Biochemist: What are we starting from, and how does it sit?

The target is methionine--tRNA ligase: MENIKFSEWQKLDLKTGKILSVENIEGADKLYKILVDIGKEKRTLAAGLKPYYKPEELIGKSCVVFTNLEPRKIRGIESQGMILAAVSEDESNVRLLQPDEDIELGSNIK

The starting design is a 64-residue minibinder: SRVEREAREFRDRMAAELRAKGVEVVSAEIGPPRRNRRGRIYKNVHIRAKSGTEYWFRWEEPPQ

Modelled complex:
Amino acid sequence: MENIKFSEWQKLDLKTGKILSVENIEGADKLYKILVDIGKEKRTLAAGLKPYYKPEELIGKSCVVFTNLEPRKIRGIESQGMILAAVSEDESNVRLLQPDEDIELGSNIK
Amino acid sequence: SRVEREAREFRDRMAAELRAKGVEVVSAEIGPPRRNRRGRIYKNVHIRAKSGTEYWFRWEEPPQ
Repeated sequence: MENIKFSEWQKLDLKTGKILSVENIEGADKLYKILVDIGKEKRTLAAGLKPYYKPEELIGKSCVVFTNLEPRKIRGIESQGMILAAVSEDESNVRLLQPDEDIELGSNIK
Repeated sequence: SRVEREAREFRDRMAAELRAKGVEVVSAEIGPPRRNRRGRIYKNVHIRAKSGTEYWFRWEEPPQ
């Protein structure tokens, strides 16, 4: 396993967020279209959370967003970042990372 | 009640926003009341389009 420099870690822009809405994507078995509030702006993301969460469990939920990931088009959606999640070794379980208590939206992860 | 009225207004506003984007809304339903970690009431809103697309939003009572 190769170590990375602290300066490389510092390039990542990670912020706290809250899920505002969830939309199913027709024909997508694993993806939701998710709107996330990161404080001073809102981001649209395509996220592979459908097998692990009902939409009702996601809306209102706190999360951590990787905001300076290169945008990708997925199923016609421009996904502007990534919601961070812990994934079990066999990938049978996925749980979102979130602050342990409420904190201002858009707070930096350091 | 105030909670019921505000949740209906929120639902209608979300449906109107979708219609303004060209979505043909065929249903808009308000779920049962629930409480968040701070004890405030929230209700999930589920909107269904003719296309088969489904949208979920959360109305949450204001703080205080």

Structural biologist: Every structure and binding outcome here is a computer prediction, not a measurement. The binder's fourth strand pairs with a target strand, its Glu54 and Trp56 making backbone hydrogen bonds to target Asn24 and Val22. In a binder loop, Arg37 and Arg38 reach target Asp102. Each step is compared with the baseline, the best design so far.

Biochemist: The first substitution is R37E. What happens?

Structural biologist: Binder Arg37 forms a salt bridge with target Asp102. The variant is predicted to bind more weakly and has no reliable placement. Glutamate probably turns attraction into repulsion.

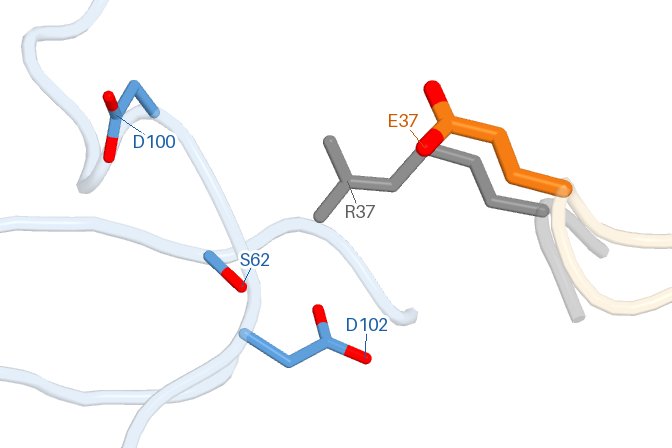
R37E overlaid on the earlier pose near target Asp100 and Asp102, with the old side chain gray, the new one orange and target residues blue. Throughout, dashed lines are the polar contacts of just the one model drawn; the text goes by what most predictions agree on, which may be fewer bonds.

Biochemist: What about R38H/N44K/E54R?

Structural biologist: Binder Arg38 pairs with target Asp102, Asn44 rests against target Ile59, and Glu54 bonds to target Asn24. Predicted binding is weaker, and the arrangement is uncertain. Losing the salt bridge may contribute, but no substitution is isolated.

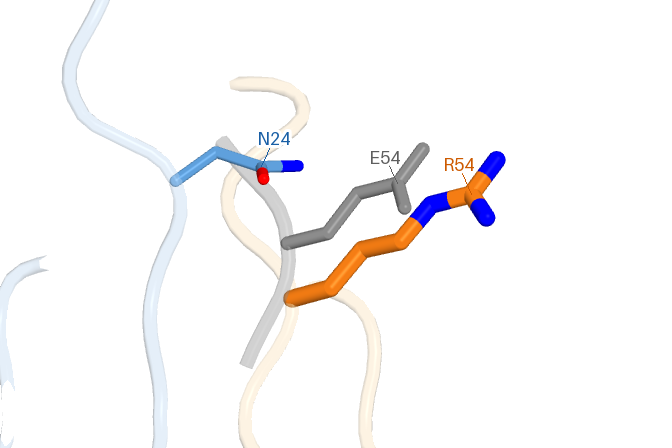
E54R beside target Asn24.

Biochemist: And T53N/E54I/R58I, all on the pairing strand?

Structural biologist: Binder Thr53 touches target Glu23, Glu54 holds target Asn24, and Arg58 hydrogen-bonds to the target backbone at Glu56 and Ile59. This design is expected to bind more weakly, with no clear docking position. Isoleucine cannot supply arginine's side-chain hydrogen bonds, which could matter.

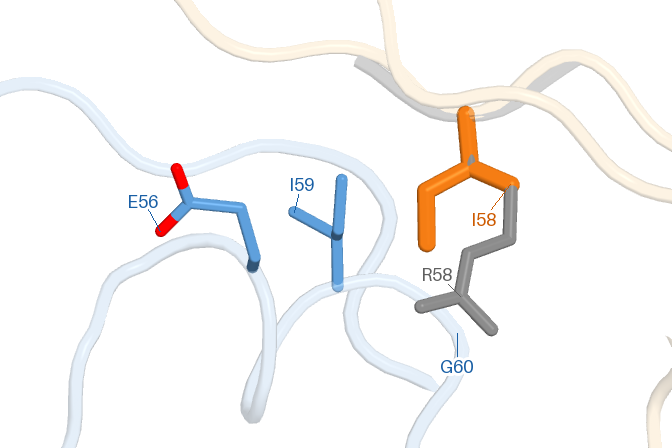
R58I overlaid on the earlier pose near target Glu56, Ile59 and Gly60.

Biochemist: How does R38N/T53L/W56M fare?

Structural biologist: Besides the contacts with target Asp102 and Glu23, it alters binder Trp56, which covers target Val22, Pro55 and Ile59. It is predicted to bind more weakly, and its contacts cannot be trusted. Flexible methionine may cover that hydrophobic patch less well than a ring.

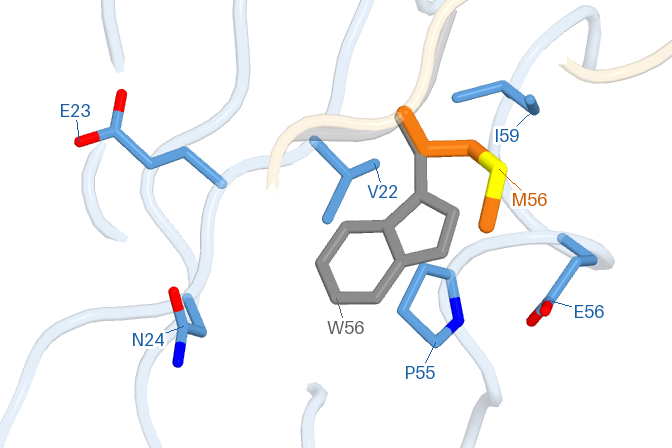
W56M overlaid on the earlier pose near target Val22, Pro55 and Ile59.

Biochemist: What does W56Y do alone?

Structural biologist: It replaces the tryptophan on that same patch, and the design is predicted to bind more tightly, becoming the baseline. Binder Tyr56 keeps the backbone bond and packing and adds contact with target Glu56, while binder Asn44 comes away from target Ile59. A ring with a polar tip plausibly suits a greasy patch with an acidic rim.

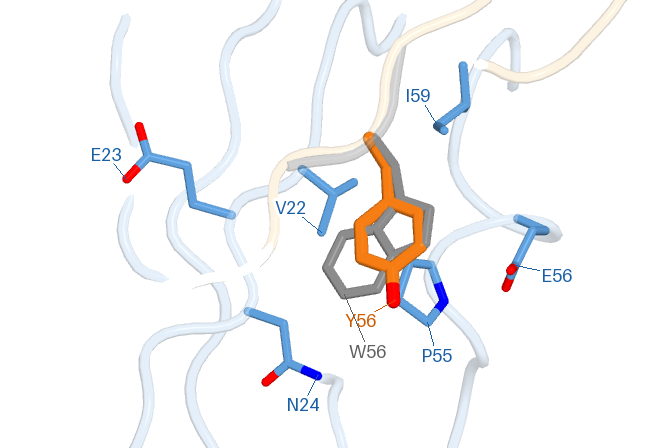
W56Y among target Val22, Pro55, Glu56 and Ile59.

Biochemist: From there, what about R38Y/N44E/Y56L?

Structural biologist: Binder Arg38 pairs with target Asp102, Asn44 grazes target Glu56, and Tyr56 covers the patch. Much weaker binding is predicted, without a dependable pose. The lost charge, the lost ring and an acid near target Glu56 could each hurt.

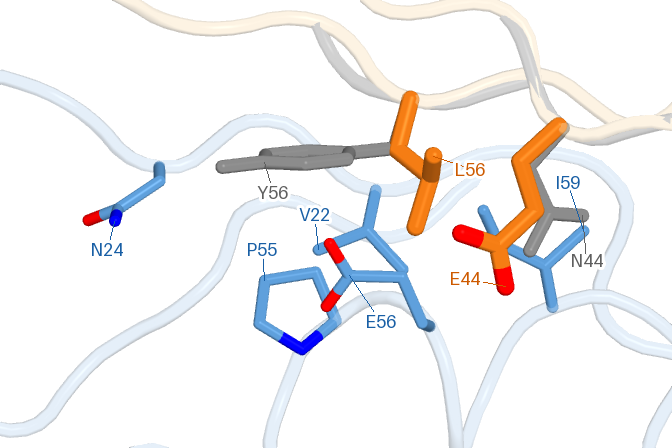
Y56L and N44E overlaid on the earlier pose near target Val22, Glu56 and Ile59.

Biochemist: And N44L/E54K/F57V?

Structural biologist: The outgoing residues respectively brush target Glu56, bond to target Asn24 and lean on target Ser21. The variant is modelled as binding far more weakly. With no convincing placement, the contacts cannot say why.

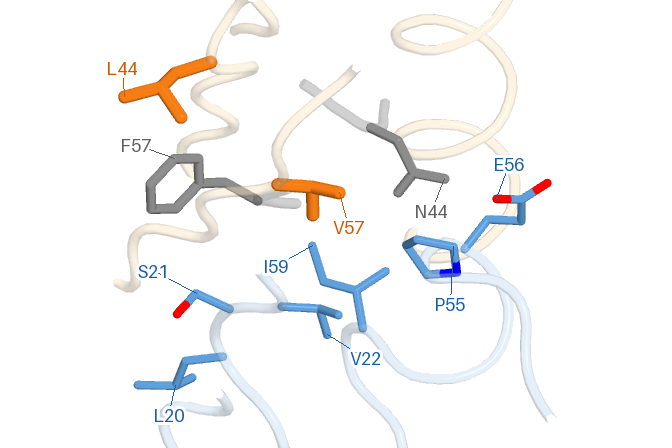
F57V and N44L near target Ser21, Glu56 and Ile59.

Biochemist: What comes of R38W/E54L/F57W?

Structural biologist: These positions meet target Asp102, Asn24 and Ser21. This design is also predicted to bind far more weakly, its position unresolved. Trading charged side chains for hydrophobic ones removes a salt bridge, which is one possible cause.

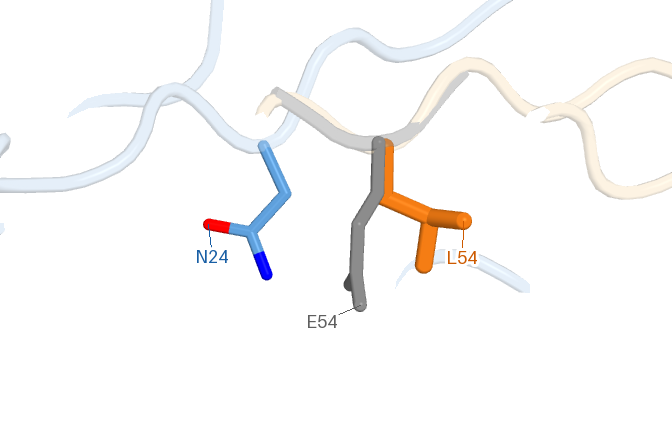
E54L overlaid on the earlier pose beside target Asn24.

Biochemist: And N44Y by itself?

Structural biologist: Binder Asn44 only skims target Glu56 here. With tyrosine, the design is predicted to bind more weakly and lacks a reliable pose. Perhaps the ring fits poorly among this baseline's side chains.

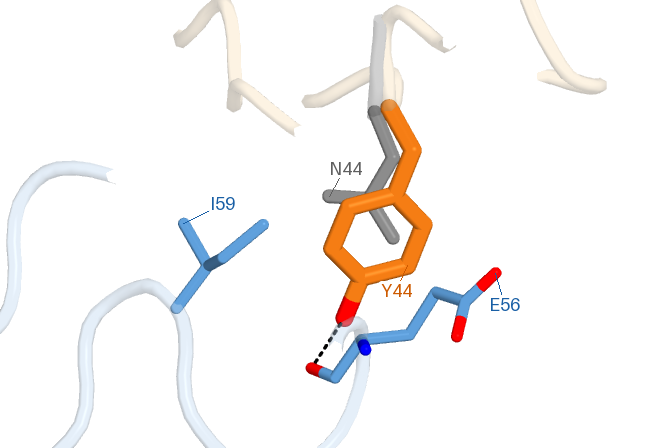
N44Y near target Glu56 and Ile59.

Biochemist: The next step is A16E/Y56W/R58Y. What changes?

Structural biologist: Binder Ala16, in the helix, has no steady target contact. Tyr56 covers the patch, and Arg58 bonds to the backbone of target Glu56 and Ile59. The variant is predicted to bind much more tightly, so all three substitutions carry forward.

Binder Tyr58 lies against target Lys18, Leu20, Ile59 and Gly60 and makes a backbone bond with Leu20, extending the strand pairing. The restored Trp56 covers the patch and hydrogen-bonds to target Glu56. Binder Arg37 gains bonds to the backbone of target Pro99 and Asp100 and touches target Glu101, while binder Glu16 makes no lasting contact. Tyr58 is a tempting explanation, but its share cannot be separated.

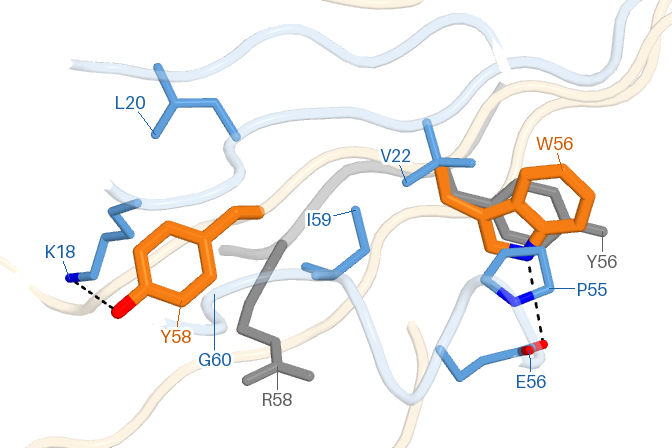
Y56W and R58Y against target Lys18, Leu20, Val22, Glu56 and Ile59.

Biochemist: On that baseline, what does F57W do?

Structural biologist: Binder Phe57 rests on target Ser21. The substitution weakens predicted binding. Tryptophan touches the same serine, so the contacts leave this unexplained.

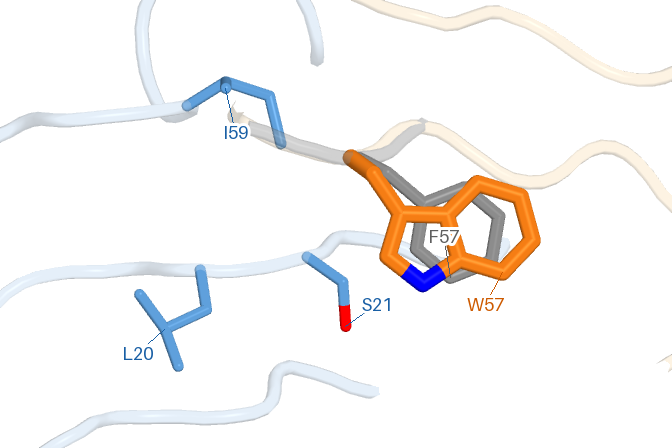
F57W near target Leu20, Ser21 and Ile59.

Biochemist: And E54R/F57I/E60D?

Structural biologist: Binder Glu54 bonds to target Asn24, Phe57 meets target Ser21, and Glu60 forms a salt bridge with target Lys18. The design is expected to bind much more weakly. Arg54 keeps the backbone bonds, but Ile57 and Asp60 hardly reach the target, and binder Arg37 loses target Glu101. The smaller side chains may simply fall short.

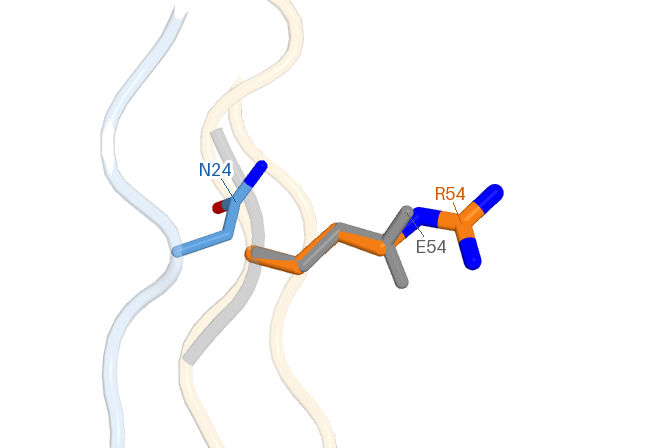
E54R next to target Asn24.

Biochemist: What about R37M?

Structural biologist: Binder Arg37 bonds to target Pro99 and Asp100, touches Glu101 and pairs with Asp102. Predicted binding is about the same, and the baseline stays. Methionine lies against target Glu101 and Asp102, while binder Arg34 gains a bond to the backbone of target Glu56. These may compensate, so a positive charge seems dispensable here, although glutamate fares poorly in the starting design.

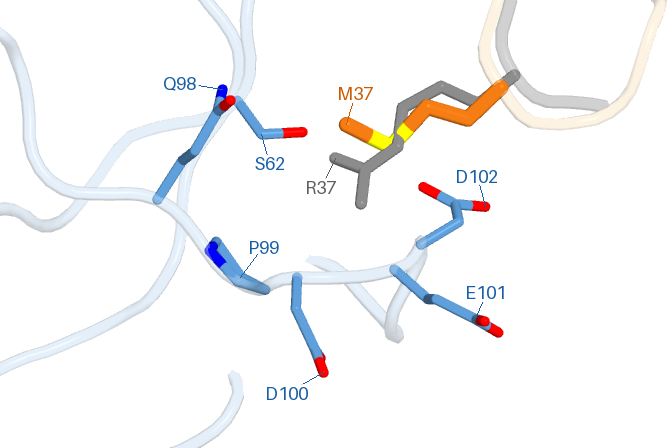
R37M beside target Pro99, Asp100, Glu101 and Asp102.

Biochemist: How does N44Y fare on this baseline?

Structural biologist: Binder Asn44 now rests against target Ile59. This time the variant is predicted to bind more tightly, and it becomes the baseline. Tyr44 contacts target Glu56 and Ile59, binder Arg34 bonds to the backbone of target Glu56, and binder Arg37 gains a bond to target Gln98 while leaving Glu101. Since the same substitution goes the other way earlier, its value probably depends on the residues at binder positions 56 and 58.

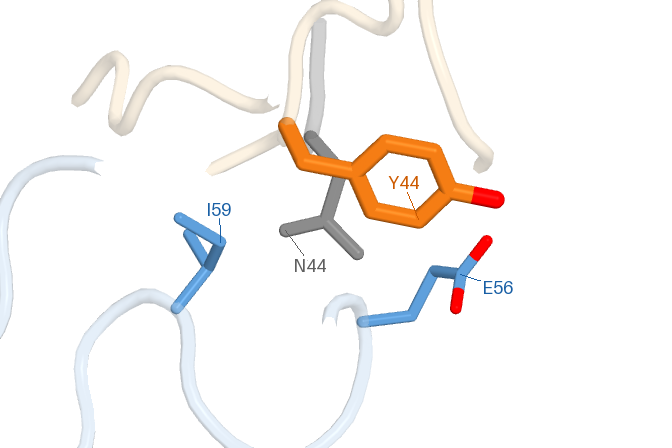
N44Y alongside target Glu56 and Ile59.

Biochemist: What follows from R38D/W56F/Y58S?

Structural biologist: Binder Arg38 pairs with target Asp102, Trp56 covers the patch, and Tyr58 spans target Lys18, Leu20, Ile59 and Gly60. Far weaker binding is predicted. The backbone bonds to target Val22 and Leu20 survive, but Phe56 packs only against target Pro55 and Ile59, Ser58 only against target Leu20, and Asp38 sits near the like-charged target Asp102. Reduced packing and repulsion probably combine.

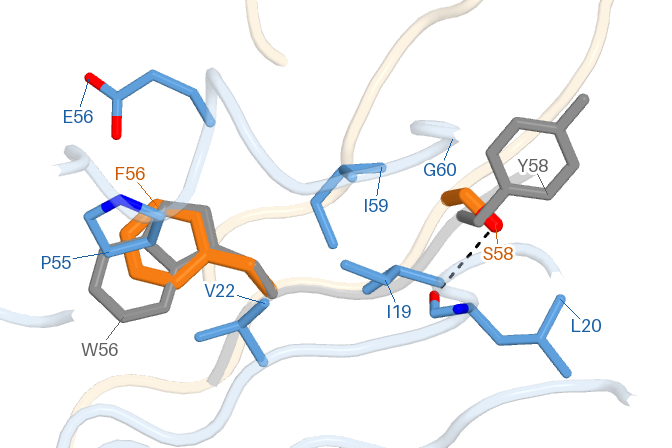
W56F and Y58S near target Leu20, Val22, Pro55 and Ile59.

Biochemist: And W56S alone?

Structural biologist: Binder Trp56 covers target Val22, Pro55 and Ile59 and hydrogen-bonds to target Glu56. With serine, the design is predicted to bind much more weakly, and no trustworthy pose emerges. Such a small, polar side chain would likely leave the patch bare.

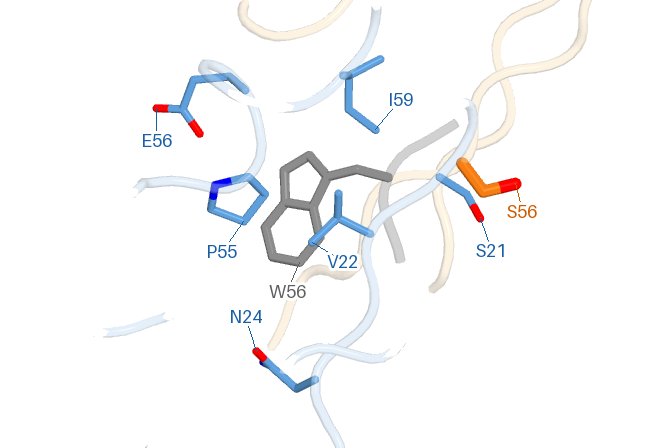
W56S near target Val22, Pro55, Glu56 and Ile59.

Biochemist: What about W56V?

Structural biologist: It replaces the same tryptophan, with the same contacts. Again the design is computed to bind far more weakly, with its placement uncertain. Valine is hydrophobic and suits strands, which suggests this site also needs a broad ring.

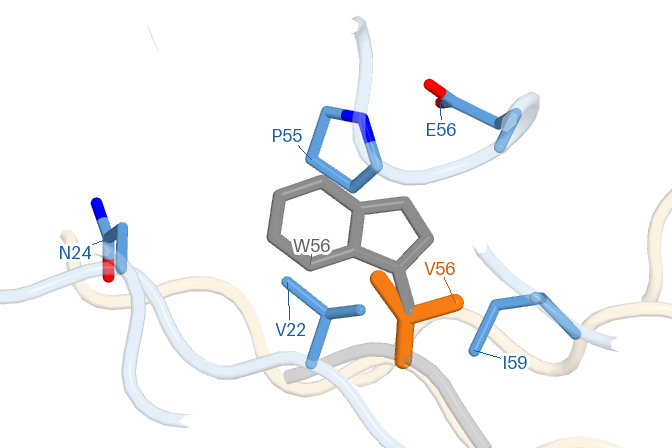
W56V overlaid on the earlier pose near target Val22, Pro55 and Ile59.

Biochemist: And G52R?

Structural biologist: Binder Gly52 lightly brushes target Asn24 and Glu26. Predicted binding is essentially unchanged, so glycine stays. Arginine merely grazes target Asn24 and forms no salt bridge with Glu26, perhaps because it sits at the interface's fringe.

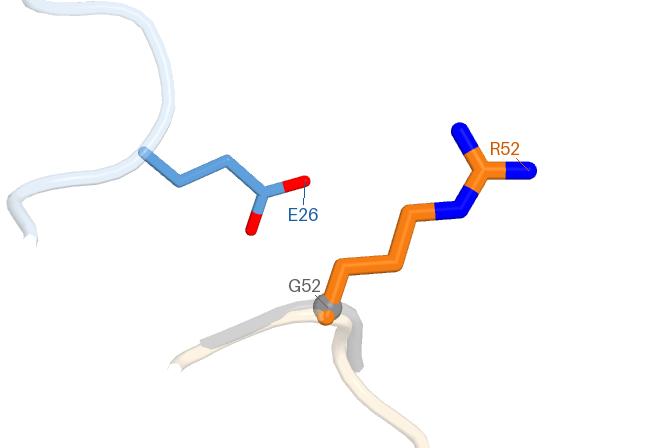
G52R near target Glu26.

Biochemist: Which design comes out best?

Structural biologist: The one carrying A16E/N44Y/R58Y, which has a confidently modelled interface and is predicted to bind much more tightly than the start.

Its sequence is: SRVEREAREFRDRMAEELRAKGVEVVSAEIGPPRRNRRGRIYKYVHIRAKSGTEYWFYWEEPPQ

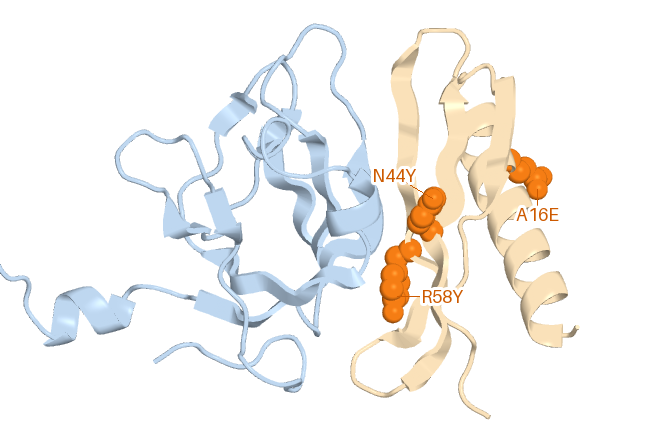
The whole final complex, with the target pale blue, the binder pale orange and side chains that differ from the start as orange spheres.

Biochemist: So what does this target want from a binder?

Structural biologist: The predictions favor a strand whose positions 54, 56 and 58 pair with the backbone of target Asn24, Val22 and Leu20, with aromatic side chains gathered around target Ile59. Binder position 56 does best with tryptophan or tyrosine over the hydrophobic patch. The best design combines Trp56 with Tyr58, and Tyr44 helps only in the background containing them.

Around that core, they favor keeping binder Phe57 on target Ser21, Glu60 by target Lys18 and Arg38 by target Asp102, though those charged residues only ever change alongside others. Binder position 37 accepts arginine or methionine. The predictions argue against small side chains at 56, tryptophan at 57 and acids facing target Asp102, and against assuming that a substitution behaves alike in every background.